Designing a minibinder against 1,4-dihydroxy-2-naphthoyl-CoA hydrolase

The target is 1,4-dihydroxy-2-naphthoyl-CoA hydrolase from Hyellaceae, and the binder is a 70-residue miniprotein. All structures and binding outcomes here come from computation, not measurement.

Target sequence: MTMLLVILSFLRFPMTFSYYRNIYLSDTDAAGVLYFAQGMSICHEAYEEWLNAQGVSIQTILKEKKFALPIIHGEIDFFSPIFCGYRLQIDVKCVPIKDREYAIAYQVFSTSSPDKLLAKALTKHVCINPITRKRVPLPREILGE

Starting binder: DPKFKAVRVRPGVAEFEAETENGIPVVLTLREDVRDDGSRRYVVDPSDEEDPDPSLFFDLLRLFAKFRIA

A model of the two together, with the target as the first chain:
Amino acid sequence: MTMLLVILSFLRFPMTFSYYRNIYLSDTDAAGVLYFAQGMSICHEAYEEWLNAQGVSIQTILKEKKFALPIIHGEIDFFSPIFCGYRLQIDVKCVPIKDREYAIAYQVFSTSSPDKLLAKALTKHVCINPITRKRVPLPREILGE
Amino acid sequence: DPKFKAVRVRPGVAEFEAETENGIPVVLTLREDVRDDGSRRYVVDPSDEEDPDPSLFFDLLRLFAKFRIA
């Protein structure tokens, strides 16, 4: 099964990077349910940790300014409410789209019910020269090479 | 938030005016779709892929989180 088909289905990613995050009261609304924007921000935390694991330090990107990886699209689907007190496992997978563009797919589970997909998300990213704003080829680290 | 204002709000859609770092005007769109099975989908699109801005997506998320919108 191609990675695109895995992203479009509810099947669990076969091999992936995992990020763990407790949900606190400040992440939630008055009913104790995770805000959508906080859910997207938490997915981005997982992506930042994945980048670090690929050897692409966020600090280095910001300091050296050799390239930038802006988001050009974000989406999140909630299939179940995510409550304060949950501990999430967020599985991250990079899906190349073009030579200068990639997607990151996220699958969100509770560690107490790891077979139930609570949410899925997708962000699309481009690689640019931060001075010219023109698209440039993806770093090898993003591609897993 | 002085950087963003909702320009147009209708059922399931909010559009926000902003500028990129280079001063290029853009519209950022939030869409919400509540499905029959109770699932909810949120889509955030910057409107100007020709001048991608590293910070606008996050600034919008911070705005929503700060005011606990949706």

The target site comprises a strand from I72 to F78, a helical surface from F36 to H44, and a patch including P70, V126, R133 and R135. The binder pairs its fourth strand with the target strand, lays its helix on the helical surface, and reaches the patch with a loop.

1. E50->V + D51->Y + A65->D ranks better than the starting design. Binder D51 forms a salt bridge with target R133, whereas Y51 lies against target P70, I72 and V126, largely taking over from binder P52, and hydrogen-bonds to R133 and R135. In the binder helix, A65 only grazes the target, while D65 meets target Y35 and F36 and hydrogen-bonds to the backbone of A37. Binder position 50 has no lasting contact either way. The ring and the aspartate are both plausible contributors, but their effects cannot be separated. All three swaps are carried forward.

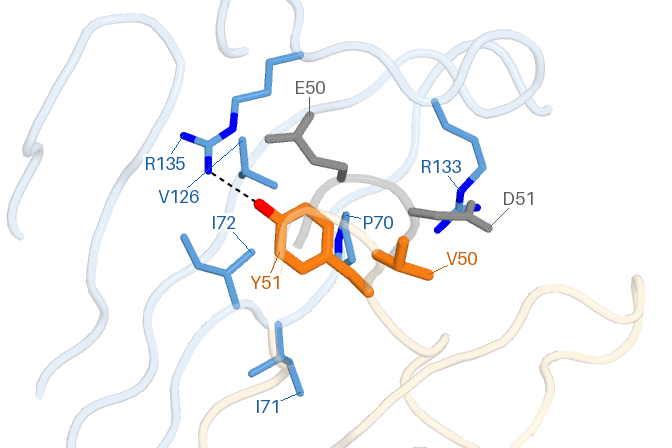
D51->Y and E50->V near target P70, I72, V126, R133 and R135, with the old binder laid onto the new pose, old side chains gray, new ones orange and target residues blue. Only one of the repeated predictions is pictured each time, with dashes for its possible hydrogen bonds; the discussion ignores those that don't recur across predictions.

2. E49->Q ranks about level with the best design so far. Binder E49, now salt-bridged to target R135, gives way to a neutral glutamine with no stable partner. This loop charge pair seems to add little, and the swap is not kept.

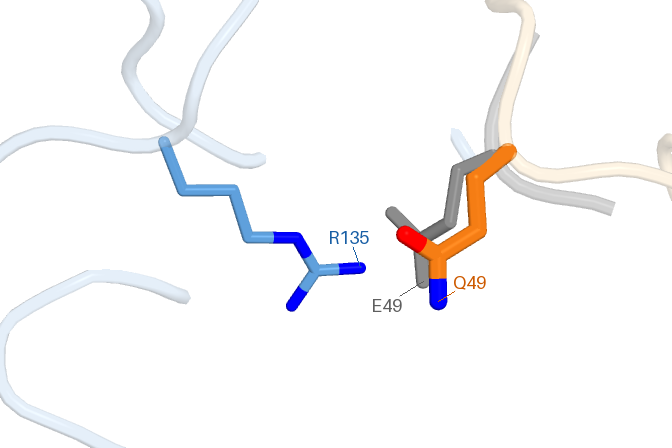
E49->Q beside target R135.

3. L61->A leaves predicted binding essentially unchanged. From the binder helix, leucine touches target F36, A37 and M40, while alanine reaches only F36 and A37. The reach to M40 appears dispensable, but with no gain, L61 stays.

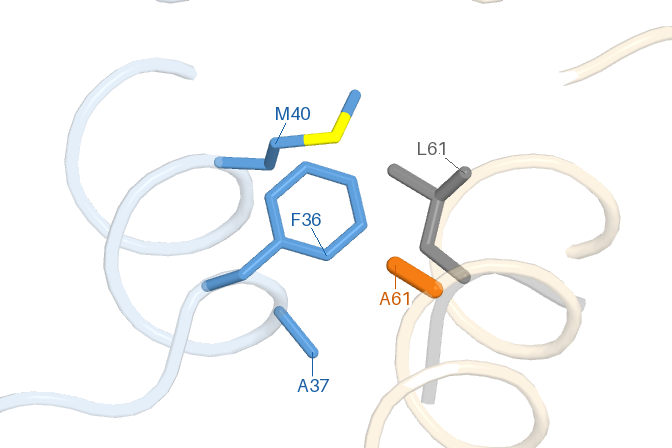
L61->A with target F36, A37 and M40.

4. R40->F is predicted to bind more weakly. Either residue in the binder's fourth strand pairs with target F78 through the backbone, so the contacts do not explain the loss. Arginine is retained.

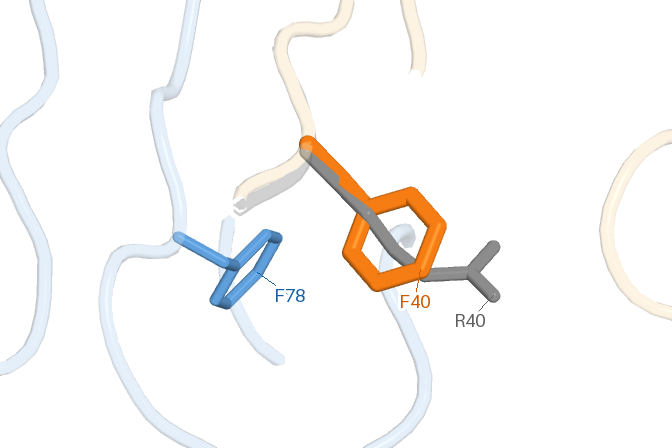
R40->F beside target F78.

5. P52->M is predicted to bind more tightly. The binder's loop proline only brushes target P70, and methionine likewise just skims P70 and R133. Removing proline's backbone constraint may help the loop settle, though the contacts offer no clear explanation. This variant becomes the best design so far.

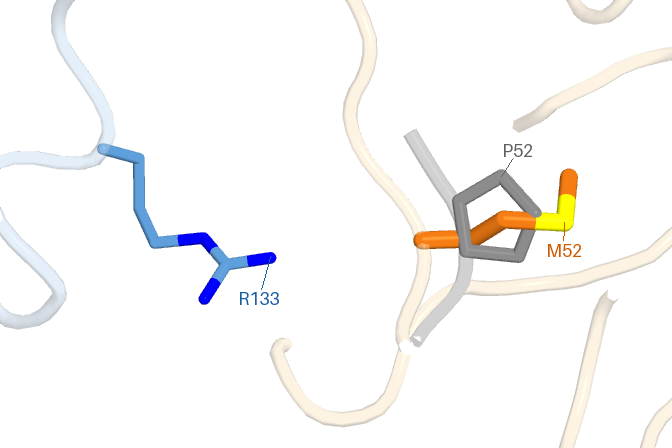
P52->M near target R133.

6. R62->E makes no appreciable difference to the ranking. In the binder helix, arginine lightly touches target A37, Q38 and S41, and glutamate grazes only A37. So peripheral a position can probably tolerate either charge, and R62 remains.

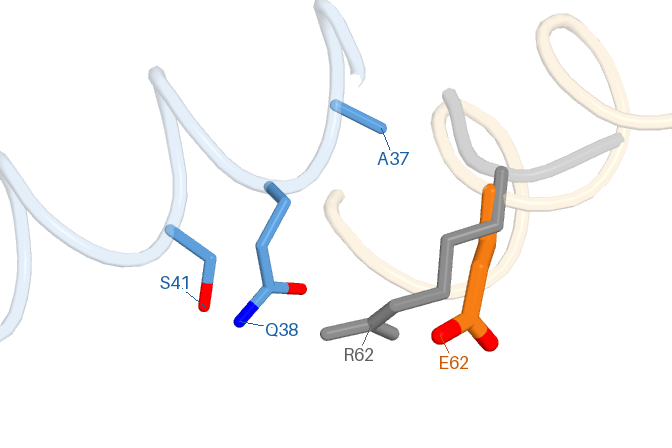
R62->E near target A37, Q38 and S41.

7. Y42->R ranks far worse. Tyrosine projects from the binder's fourth strand onto target F36, I76 and F78. Arginine preserves the backbone pairing with I76 but packs only against F36, and binder L30 and P46 also lose their packing. The likely cause is that a flexible, charged chain cannot replace a broad ring on this hydrophobic surface. The swap is discarded.

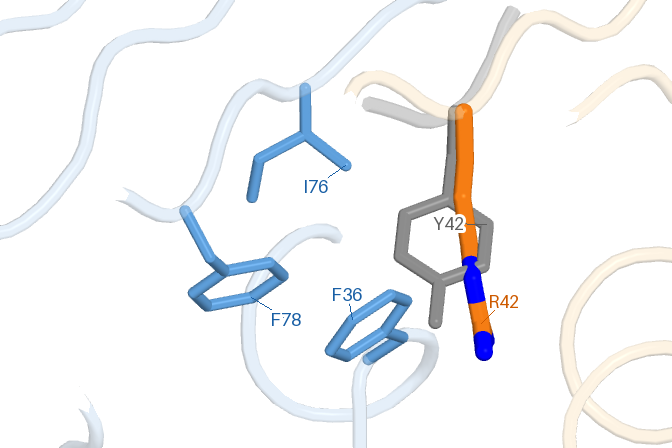
Y42->R with target F36, I76 and F78.

8. D65->E weakens predicted binding. Both binder residues rest against target Y35, F36 and A37 and hydrogen-bond to the A37 backbone, and glutamate also bonds to the F36 backbone. A carboxylate suits the free backbone NH groups at the start of this target helix. The contacts do not account for the decline, although the longer chain may be costlier to hold in place. D65 stays.

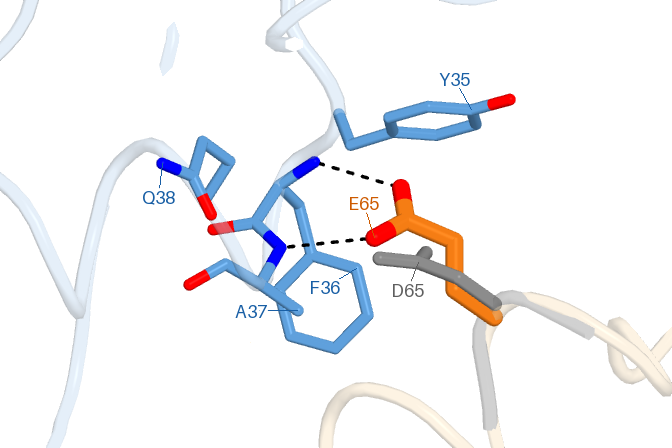
D65->E with target Y35, F36, A37 and Q38.

9. L30->H ranks worse than the best design so far. Leucine and histidine each reach target F36 from the binder's third strand. Since the contact persists, the difference may be chemical, with a polar imidazole suiting this nonpolar spot less well. Leucine is kept.

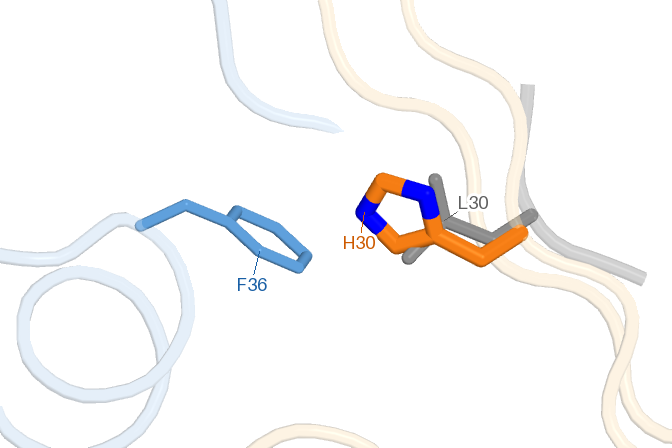
L30->H beside target F36.

10. S39->T + Y42->R + L61->A is predicted to bind far more weakly. Binder T39 touches target F79 just as serine does, A61 gives up target M40, and R42 again loses the packing on target I76 and F78. Given variants 3 and 7, the missing tyrosine is the probable main cause. None of these swaps is kept.

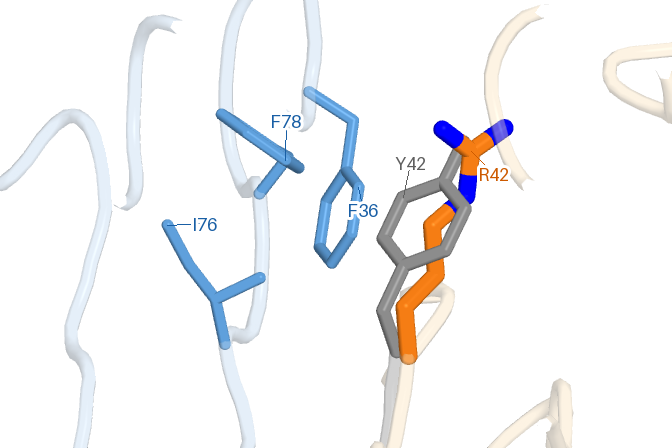
Y42->R in variant 10, with target F36, I76 and F78.

11. Y42->R + E49->G + F58->L ranks far worse. Beyond the familiar losses at binder position 42, G49 drops the salt bridge with target R135. In the binder helix, F58 spans target M40, S41, H44 and I71, whereas leucine reaches only S41 and H44. Because Y42->R causes a large drop alone, the cost of leucine cannot be read from this rejected variant.

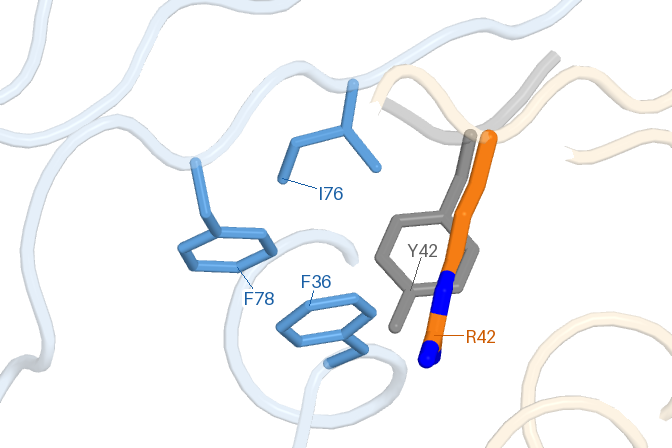
Y42->R in variant 11, with target F36, I76 and F78.

12. E49->K + Y51->F + F64->Y ranks about the same as the best design so far. Binder K49 loses the salt bridge with target R135. Binder F51 lacks tyrosine's hydrogen bond to R135 but rests against it and still covers target P70, I72, V126 and I128. Either ring at binder position 64 meets target F36. The ring at 51 thus seems to matter more than its hydroxyl, although the swaps could offset one another. They are not adopted.

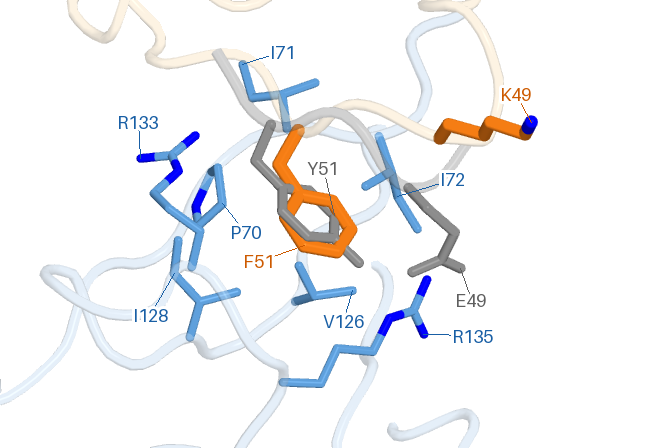
Y51->F and E49->K with target P70, I72, V126, I128, R133 and R135.

13. P54->I has little effect on predicted binding. Early in the binder helix, proline touches target H44, and isoleucine adds target I71. Meanwhile binder F58 loses I71 and binder E49 loses its salt bridge, so gains and losses may cancel. Proline remains.

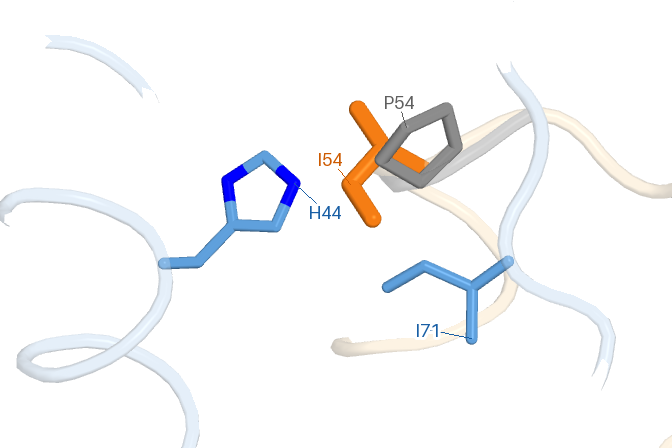
P54->I with target H44 and I71.

14. F58->A sharply weakens predicted binding. The binder's phenylalanine links target M40, S41 and H44 in the helix with I71 in a loop, while alanine holds none of them. Binder L61 and D65 also lose their packing against target F36, suggesting that the ring helps seat the whole binder helix. F58 is retained.

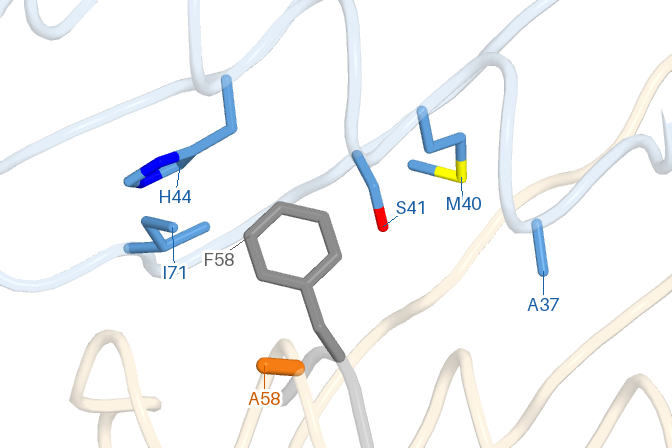
F58->A with target M40, S41, H44 and I71.

15. R41->I + D45->S + R62->E ranks far worse. On the binder's fourth strand, R41 forms salt bridges with target E75 and D77, whereas isoleucine merely touches D77. Binder S45 loses aspartate's hydrogen bond to target H73, and binder E62 makes no lasting contact. Since R62->E alone is neutral, the lost polar contacts along the strand are the likelier cause, though neither strand swap is isolated. The variant is set aside.

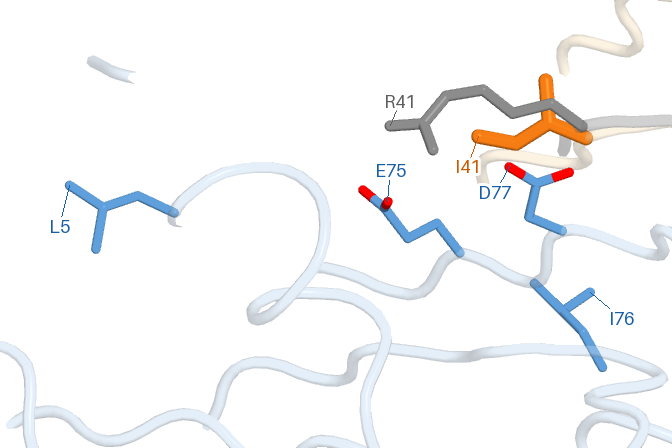
R41->I with target E75, I76 and D77.

16. R35->Y + R41->Y + E49->Y is predicted to bind much more weakly. Binder positions 35 and 49 lose their salt bridges to target D77 and R135, respectively, and find no stable replacement. Binder Y41 lies along target E75, I76 and D77 and hydrogen-bonds to E75, but carries no charge. As variant 2 tolerates losing the E49 bridge, the result suggests that the acidic target strand prefers positive partners, without showing which arginine matters more. All three swaps are dropped.

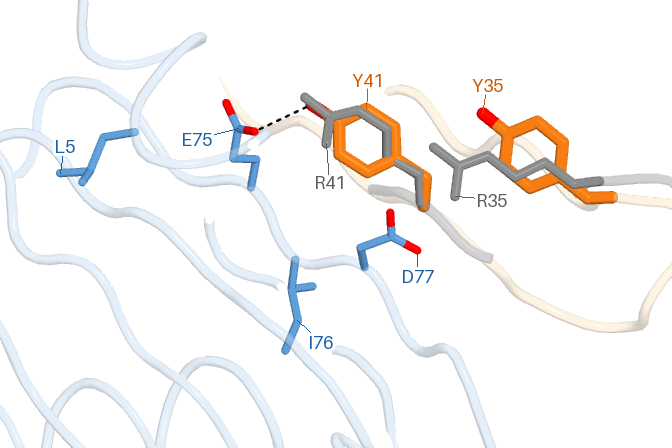
R41->Y and R35->Y with target E75, I76 and D77.

17. V44->K ranks far worse. Valine in the binder's fourth strand touches target F36 and pairs with the backbone of target G74. The lysine variant cannot be placed reliably on the target, so its contacts are unknown. A long, charged chain plausibly fits poorly in this nonpolar space, and V44 stays.

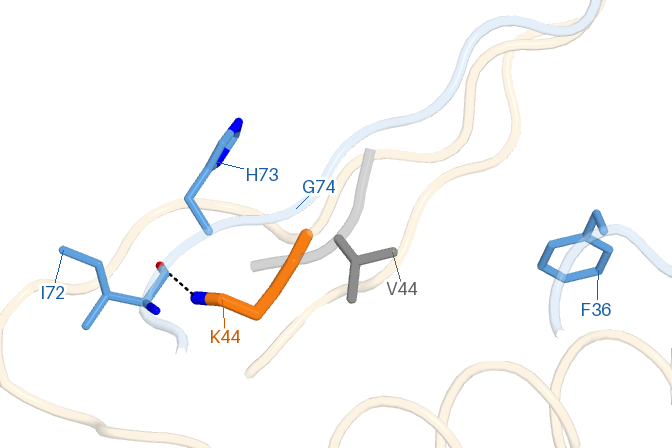
V44->K with target F36, I72, H73 and G74.

18. F58->I is predicted to bind more weakly. Of the binder phenylalanine's target partners, M40, S41, H44 and I71, isoleucine keeps only S41. The decline is smaller than with alanine, consistent with a branched hydrophobic chain filling part of the ring's space. The swap is not kept.

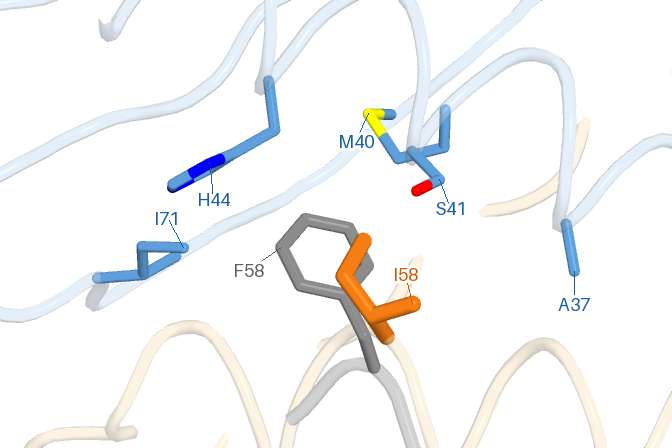
F58->I with target M40, S41, H44 and I71.

The best design overall is variant 5, which carries E50->V + D51->Y + P52->M + A65->D. It ranks far better than the start, and its interface is predicted with confidence.

Final binder: DPKFKAVRVRPGVAEFEAETENGIPVVLTLREDVRDDGSRRYVVDPSDEVYMDPSLFFDLLRLFDKFRIA

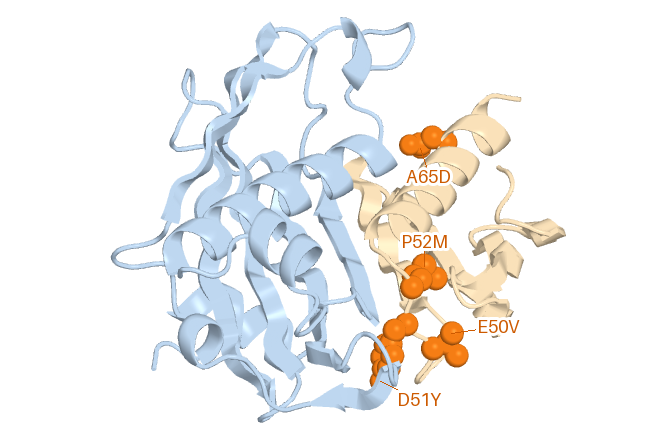
The final complex, with the target pale blue, the binder pale orange and side chains that differ from the start as orange spheres.

Against this target, the predictions favor a binder strand paired with the backbone of target G74, I76 and F78. Its hydrophobic contacts call for an aromatic ring at binder position 42 and nonpolar side chains at 44 and nearby 30, all meeting target F36. Arginines at binder 35 and 41 appear to suit target E75 and D77, as aspartate at binder 45 suits target H73, though this evidence comes from combined swaps. Arginine is also preferred to phenylalanine at binder 40.

In the binder helix, the predictions favor phenylalanine at 58, reaching from the target helix to I71, and aspartate over glutamate at 65. In the binder loop, they favor methionine over proline at 52 and probably a ring at 51 to cover target P70, I72, V126 and I128. Binder positions 49, 54, 61 and 62 tolerate the single swaps tried. The changes to avoid are positive charge at binder 42 or 44, histidine at 30, a smaller side chain at 58, and stripping the charged partners from the target strand.